Designing a minibinder against a PemK-like toxin

A phenylalanine on one of the target's strands lies in the middle of this binding site, between a largely nonpolar helix face and a loop bearing a leucine and an arginine. The target is a PemK-like plasmid maintenance toxin from Alphaproteobacteria, and the binder is a helical miniprotein of 65 residues.

Target sequence: MTTKGNKLLKAGNVVDFPYLWKWQAELGEVDGRKDRPICVLFAALNLRDGLTHLALIAISSEPPRHGQQAIEIPETECRRARLADWKQGWVTISEYNYDIAEKSCCFDTNQEPIGRFGKRFMQRLATAAAPLFRQGGAKVDRR

Starting binder: MKKYSELSKEEKEQVERWAKKAEAKGKFYKKYKDWTDEEFRDQLALFVEMGFGDASLEIAEFLLA

The predicted pose of the binder on its target:
């Protein structure tokens, strides 16, 4: 587990990714329409398959719509994540894109992260997201 | 990668609490039934590194299950 891509495989990193919204996937779209900032909520190396499993959550400058649930990003966290021009920001916690880092055509493990959310904010995001993910239907599979 | 043996006493205690919880629930343990105790604890050690407390295990359980 060494080397390349390690910079992006940390929870809290904010990176560009062609995120596919659940409503887009339900319409039959298979690619995100454009790159947008996303947060790495969870990056888990599975020691048996040797692959890094990702849960990626969307960051938006607009409030949630269509049954999405989101947490507003505190101003201090916007600065920490280098989203400095954002007047308001939201992290959508009711859905995620799932991918495998080593096999992703969309997740460039060589890019530098845009920024990174703090540990306490990430704990808040994970705690809020976990029960929503458990209900089912949150996953948009990007493999 | 941080193995179980490299964890602090507090971190090892967290892993042991999670291992016991996973065994009691059966679901996560069933998926990883073929794992040795060392492999399972090394996997849980990676989740401690995430730093989300119990949410780390909770997310891992449905993401990897």
């Amino acid at each position: 587990m060494t080397t390349k891509g390690n910079k992006l495989l940390k929870a809290g990193n904010v990176v560009d990714f062609p995120y596919l919204w659940k409503w887009q996937a339900e319409l039959g779209e298979v690619d995100g329409r454009k790159d947008r900032p996303i947060c790495v909520l969870f990056a888990a190396l599975n020691l048996r398959d040797g692959l890094t499993h990702l849960a990626l959550i969307a960051i938006s400058s607009e409030p949630p719509r269509h049954g999405q649930q989101a947490i507003e990003i505190p101003e201090t966290e916007c600065r920490r994540a280098r989203l400095a021009d954002w007047k308001q920001g939201w992290v959508t916690i009711s859905e995620y894109n799932y991918d495998i880092a080593e096999k992703s055509c969309c997740f460039d493990t060589n890019q530098e992260p845009i920024g990174r959310f703090g540990k306490r904010f990430m704990q808040r995001l994970a705690t809020a997201a976990a029960p929503l993910f458990r209900q089912g239907g949150a996953k948009v599979d990007r493999r | 990668m941080k193995k179980y043996s490299e964890l602090s006493k507090e971190e090892k205690e967290q892993v042991e609490r999670w291992a016991k919880k996973a065994e009691a629930k059966g679901k996560f343990y069933k998926k990883y039934k073929d794992w040795t105790d060392e492999e399972f604890r090394d996997q849980l050690a990676l989740f401690v590194e995430m730093g989300f407390g119990d949410a780390s295990l909770e997310i891992a359980e449905f993401l990897l299950a």

All structures and binding outcomes here are computed predictions, with no affinity measurements behind them.

At the start, the binder's second and third helices meet over that phenylalanine, target Phe42. Helix 2 also reaches target Leu45, Leu47 and Arg48, while helix 3 lies against target Ala126, Ala130 and Phe133. Each mutant is made from the best design so far and compared with it, and every swap names a binder residue.

Q: What does p.Leu46Gln, in helix 2, do?

A: It brings a predicted gain. Leucine rests against target Leu45 and Leu47. Glutamine gives up Leu47 but stays on Leu45 and hydrogen-bonds to its backbone, while binder Met1 picks up target Leu45 and binder Met50 picks up target Ala43. Satisfying a backbone group at the end of this strand may be worth more than the lost nonpolar contact. The swap is carried forward.

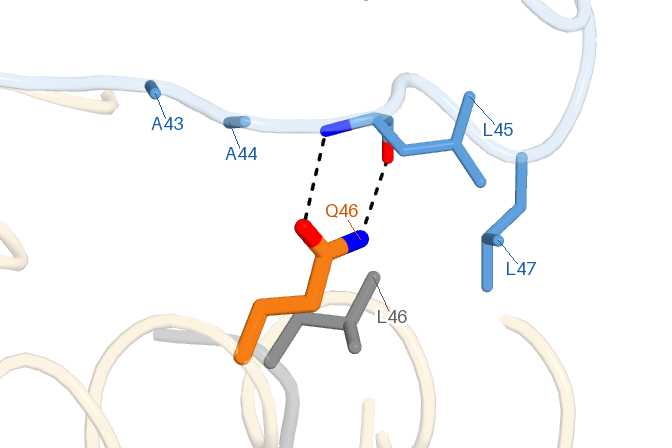
The p.Leu46Gln swap, with the old side chain in gray, the new one in orange, and target Ala43, Ala44, Leu45 and Leu47 in blue. In every panel, a dashed line is a polar contact in that particular model; the discussion ignores those that don't recur across predictions.

Q: How does p.Ala55His, in helix 3, fare?

A: This mutant is predicted to bind more weakly. Alanine sits on target Ala126, whereas histidine contacts target Thr127 instead and forms a hydrogen bond with it. Meanwhile binder Ile59 loses target Leu41 and Ala130. The ring probably props the helix away from the surface, at a cost the new bond cannot repay. Alanine stays.

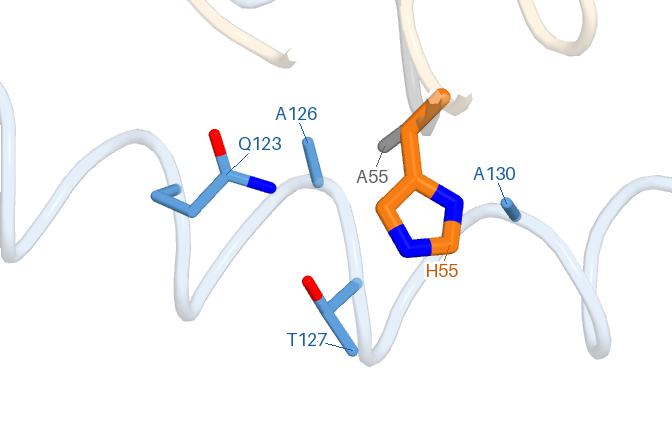
The p.Ala55His swap beside target Gln123, Ala126, Thr127 and Ala130.

Q: What about p.Ala55Ser at the same position?

A: Predicted affinity is about the same. Serine lies against target Ala126 as alanine does, and its hydroxyl finds no bonding partner on the target. Taken with histidine, this suggests that small size matters more here than polarity. Alanine is retained.

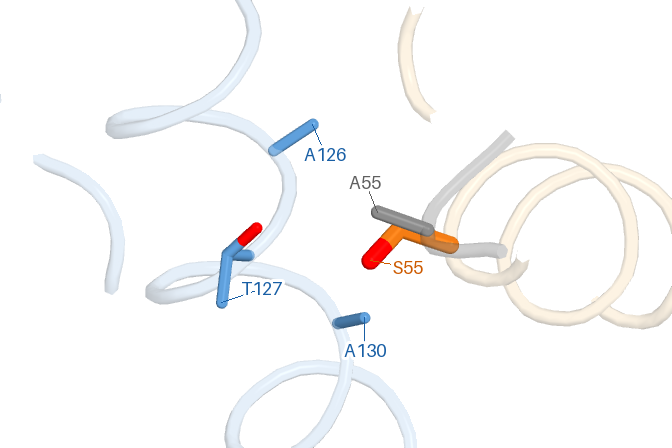
The p.Ala55Ser swap with target Ala126, Thr127 and Ala130.

Q: What follows from p.Ile59Arg, in helix 3?

A: The result is a large predicted loss. Isoleucine nestles among target Leu41, Phe42, Ala126 and Ala130. With arginine, the binder cannot be placed reliably, so there are no new contacts to interpret. A long, charged side chain is presumably hard to bury in this nonpolar hollow. The swap is dropped.

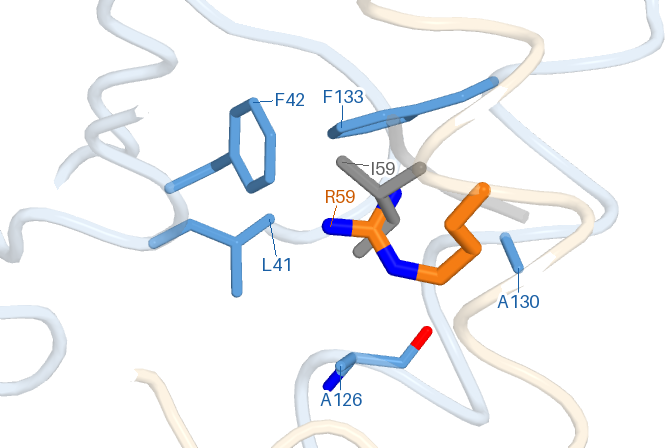
The p.Ile59Arg swap with target Leu41, Phe42, Ala126, Ala130 and Phe133.

Q: And p.Ile59Leu?

A: Little change in affinity is expected. Leucine keeps all of isoleucine's partners and adds target Phe133. Elsewhere, binder Phe47 gains target Ala44 and binder Met50 loses target Ala43. The hollow seems to accept either shape of an aliphatic side chain of this size. Isoleucine remains.

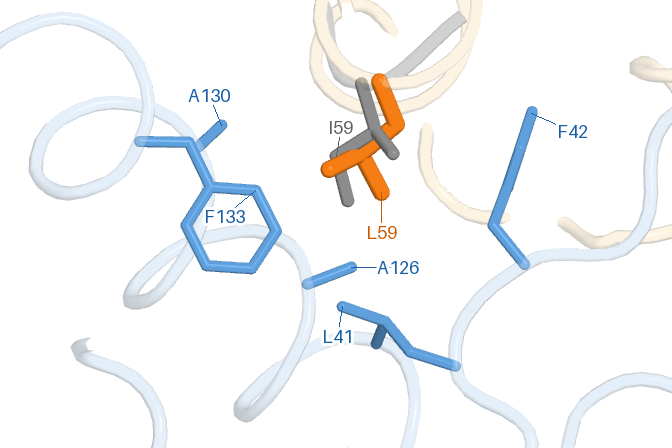
The p.Ile59Leu swap among target Leu41, Phe42, Ala126, Ala130 and Phe133.

Q: What happens with p.Phe52Tyr, in the loop between helices 2 and 3?

A: The swap is expected to enhance affinity. Phenylalanine touches target Ala11, Met122 and Ala126. Tyrosine keeps Met122 and Ala126, trades Ala11 for target Leu41, and hydrogen-bonds to the Leu41 backbone. The added hydroxyl likely ties the loop to the target strand while the ring still covers the target helix. Tyr52 joins Gln46 in the best design so far.

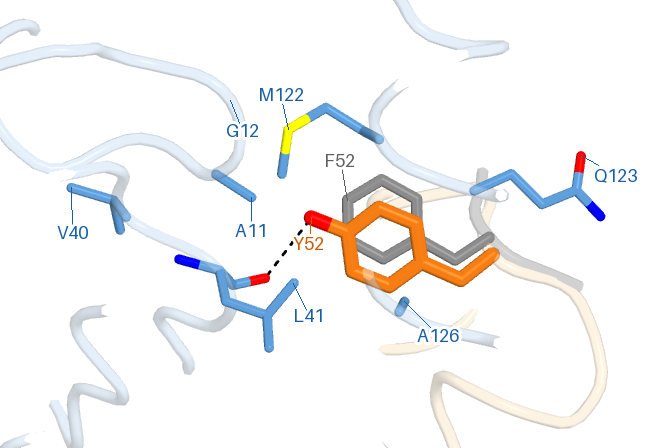
The p.Phe52Tyr swap near target Ala11, Leu41, Met122 and Ala126.

Q: How does the design respond to p.Gln43Lys, in helix 2?

A: It is predicted to bind far more weakly. Glutamine hydrogen-bonds to the backbone of target Leu45 and Leu47 and leans on Leu47, but the lysine mutant yields no trustworthy model of the complex. An amide can both donate and accept hydrogen bonds, whereas lysine's charged tip only donates, which may explain why it cannot stand in. Glutamine is kept.

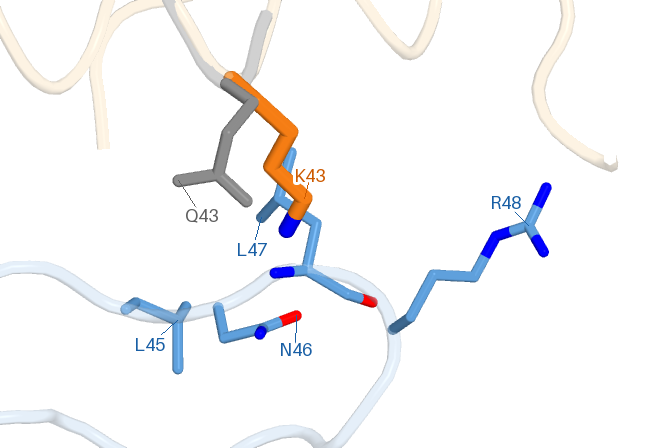
The p.Gln43Lys mutant laid onto the earlier design's pose, with target Leu45, Asn46, Leu47 and Arg48.

Q: What is the effect of p.Phe62Ala, in helix 3?

A: This mutant is predicted to bind more tightly. Phenylalanine contacts target Phe133 and Arg134, and alanine keeps only Phe133. However, binder Tyr52 now reaches target Gln123, binder Ile59 reaches target Phe133, and binder Leu63 makes a backbone hydrogen bond with target Lys139, although binder Gln46 loses its packing against target Leu45. Removing the ring may let helix 3 settle closer. Ala62 is carried forward.

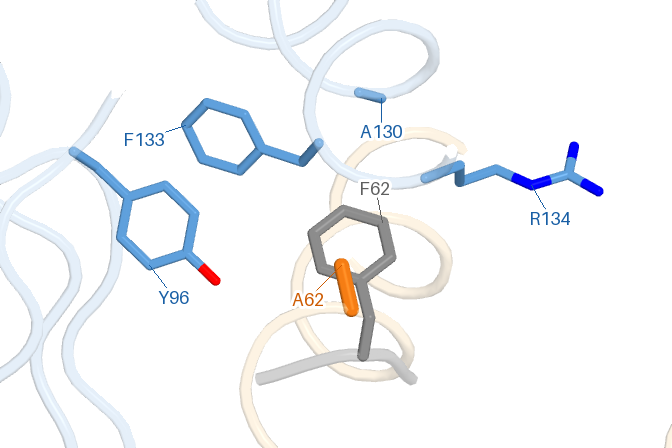
The p.Phe62Ala swap with target Tyr96, Ala130, Phe133 and Arg134.

Q: What does p.Leu63Ile do, near the end of helix 3?

A: It leaves predicted binding roughly level. Leucine lies across target Phe42, His53, Leu54, Ala55, Tyr96 and Tyr98. Isoleucine lets go of His53 and Leu54 but holds the rest, along with the backbone hydrogen bond to target Lys139. That much nonpolar coverage of the strands appears to suffice. Leucine stays.

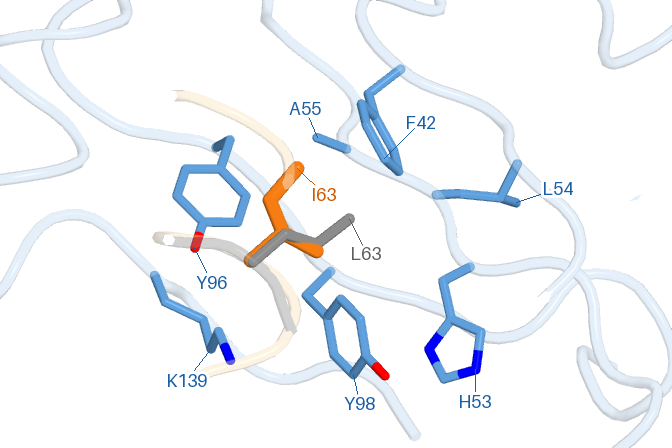
The p.Leu63Ile swap with target Phe42, His53, Leu54, Ala55, Tyr96, Tyr98 and Lys139.

Q: How does p.Phe47Tyr, in helix 2, turn out?

A: It gives a predicted gain. Both rings rest on target Phe42 and Ala44, and the hydroxyl forms no hydrogen bond with the target. Nearby, binder Trp35 gains target Asn46 and binder Gln46 regains its packing against target Leu45. A subtle shift might be responsible, but the tyrosine's own contacts do not explain the result. Tyr47 is adopted.

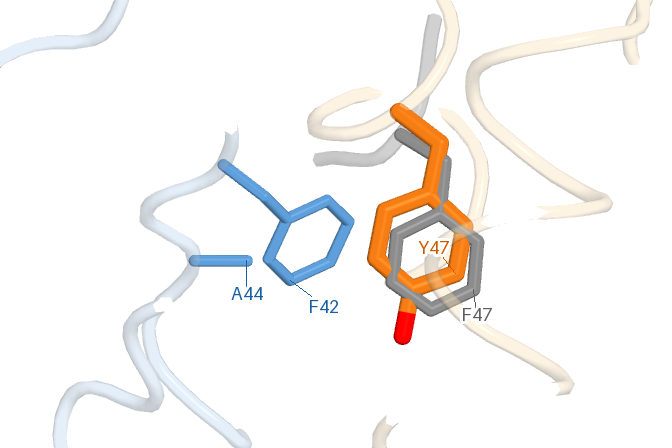
The p.Phe47Tyr swap beside target Phe42 and Ala44.

Q: What comes of p.Met50Trp, in helix 2?

A: It is expected to reduce affinity. Methionine contacts target Ala11 and Phe42, and tryptophan leaves both for target Lys10. Binder Tyr52 is rearranged too: it gains target Ala11, Phe42 and a hydrogen bond to the Ala43 backbone, but loses Met122 and both its packing and its bond with Leu41. The indole seems too bulky to fit without disturbing this neighbor. Methionine is retained.

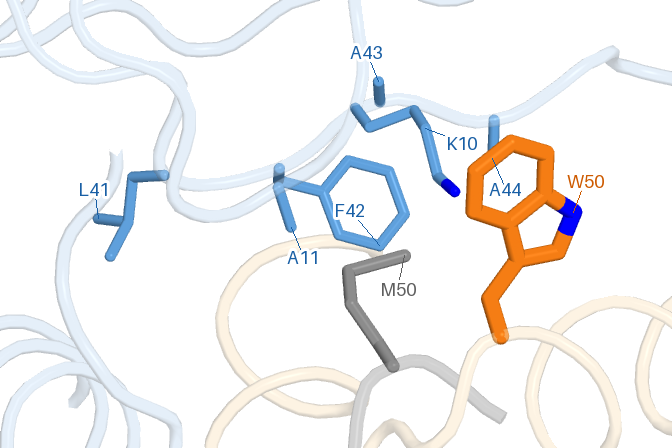
The p.Met50Trp swap near target Lys10, Ala11, Leu41, Phe42 and Ala43.

Q: What about p.Trp35Leu, in the loop before helix 2?

A: No clear change is predicted. Tryptophan covers target Asn46, Leu47 and Arg48, and leucine keeps Leu47 and Arg48. Target Arg48 exchanges its salt bridge with binder Glu39 for one with binder Asp34, and its backbone hydrogen bond with Asp34 for one with binder Lys31. These trades may simply cancel out. Tryptophan stays.

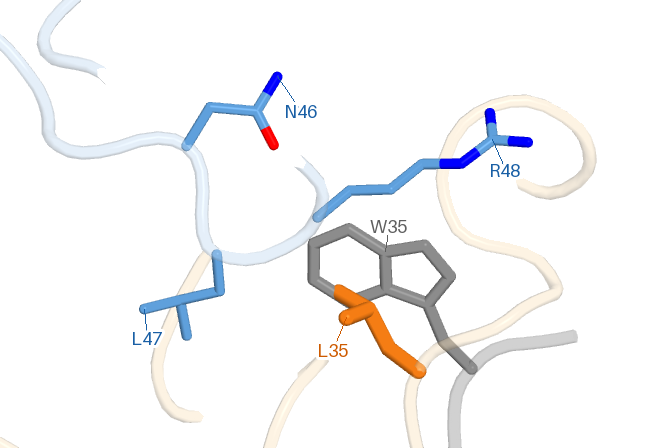
The p.Trp35Leu swap with target Asn46, Leu47 and Arg48.

Q: And p.Trp35Phe?

A: This too is predicted to be about neutral. Of tryptophan's partners, phenylalanine keeps only target Arg48. Since all three side chains reach that arginine, the wider spread of tryptophan over the target loop probably adds little. The swap is not taken up.

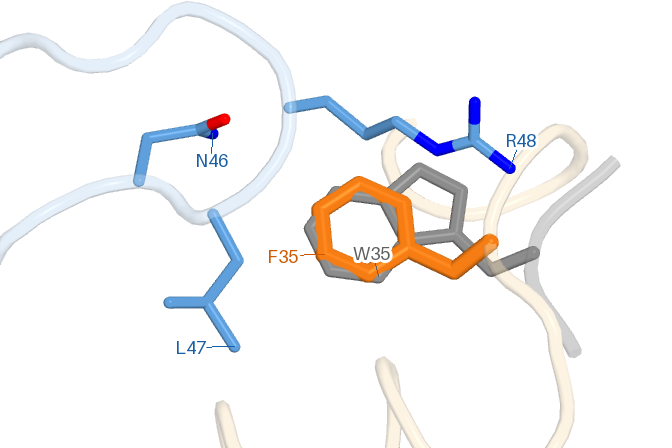
The p.Trp35Phe swap with target Asn46, Leu47 and Arg48.

Q: What happens with p.Asp42Phe, in helix 2?

A: Affinity is expected to fall sharply. The aspartate only grazes target Leu47. The new phenylalanine settles against that leucine, and binder Gln43 loses its own packing there. The ring may be crowding a sensitive glutamine, and removing a negative charge near target Arg48 could also matter, though the contacts alone hardly account for so large a loss. Aspartate is kept.

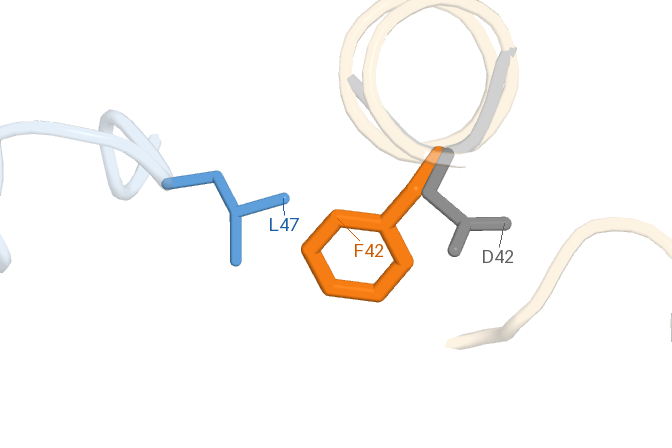
The p.Asp42Phe swap next to target Leu47.

Q: How does p.Asp34Glu fare, in the loop before helix 2?

A: Predicted affinity hardly moves. Both residues make the same backbone hydrogen bond with target Arg48 and carry the same charge, so the extra side-chain length plausibly makes little difference. Aspartate remains.

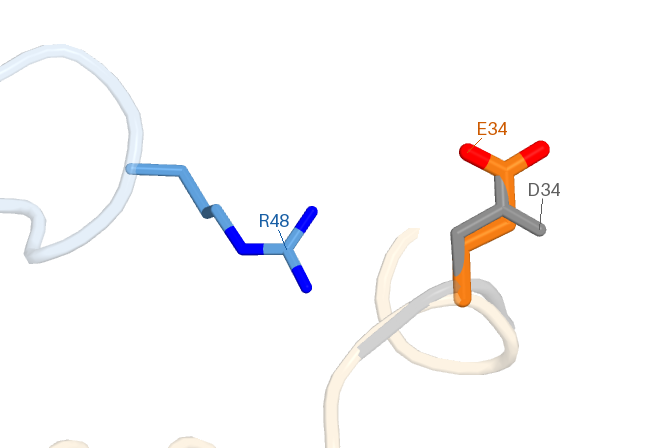
The p.Asp34Glu swap beside target Arg48.

Q: What is the effect of p.Ala60Leu, in helix 3?

A: It brings a predicted loss. Alanine and leucine both touch target Phe42, but in the mutant binder Leu64 parts from target His53. The larger side chain finds no new partner and may lever the end of the helix off the target. Alanine stays.

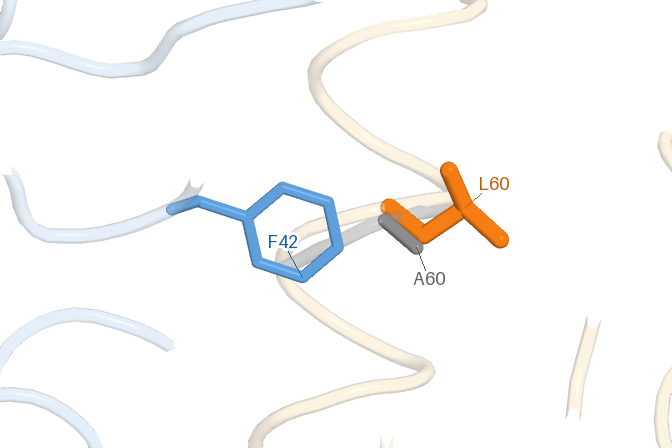
The p.Ala60Leu swap next to target Phe42.

Q: What does p.Ile59Leu do now that the binder also carries Tyr47, Tyr52 and Ala62?

A: Once again, the mutant is predicted to bind about as tightly. Isoleucine now contacts target Leu41, Phe42, Ala126, Ala130 and Phe133. Leucine keeps these and adds target Ala129, while binder Leu63 loses target Leu54. The two isomers appear interchangeable in both backgrounds, and isoleucine is retained.

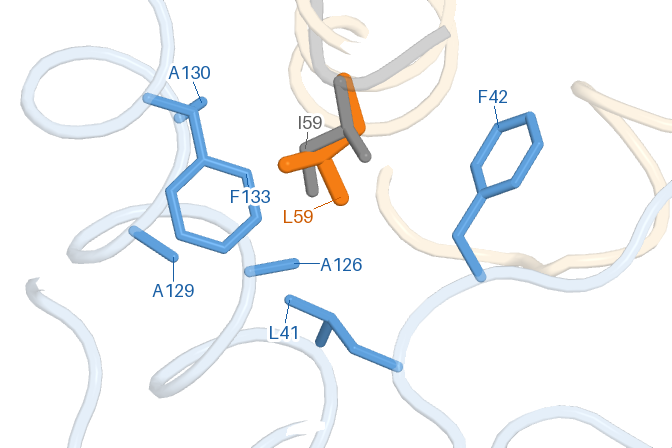
The p.Ile59Leu swap among target Leu41, Phe42, Ala126, Ala129, Ala130 and Phe133.

The best design overall is p.Leu46Gln/p.Phe47Tyr/p.Phe52Tyr/p.Phe62Ala. It is predicted to bind far more tightly than the starting binder, and its interface is modelled with confidence.

Final binder: MKKYSELSKEEKEQVERWAKKAEAKGKFYKKYKDWTDEEFRDQLAQYVEMGYGDASLEIAEALLA

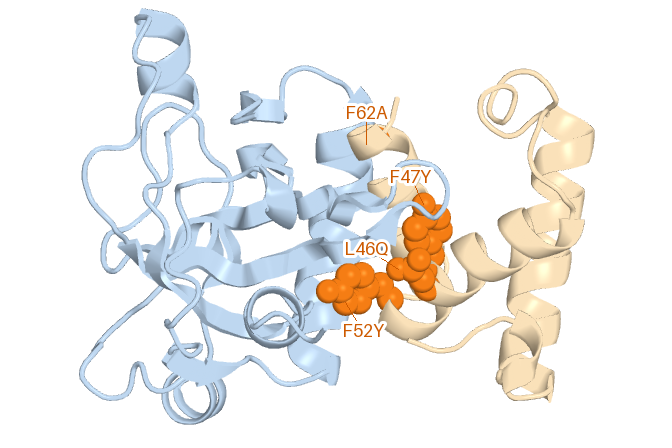
The whole final complex, with the target in pale blue, the binder in pale orange, and the side chains that differ from the start as orange spheres.

For this target, the predictions favor a nonpolar core built around its Phe42. On the binder, that means isoleucine or leucine at positions 59 and 63, tyrosine over phenylalanine at 47, and methionine over tryptophan at 50. Beside the core, they favor neutral polar side chains that hydrogen-bond to the target's backbone: binder Gln43 to target Leu45 and Leu47, binder Gln46 to target Leu45, and binder Tyr52 to target Leu41.

Where helix 3 runs close to the target, the predictions favor small binder residues, with alanine or serine at 55 and alanine at 60 and 62. The binder loop facing target Arg48 is more forgiving, accepting either acidic residue at 34 and tryptophan, leucine or phenylalanine at 35. The binder changes they argue against are a positive charge at 43 or 59, an aromatic ring in place of Asp42, and extra bulk at 50, 55, 60 or 62, where a larger side chain appears to cost its neighbors their contacts.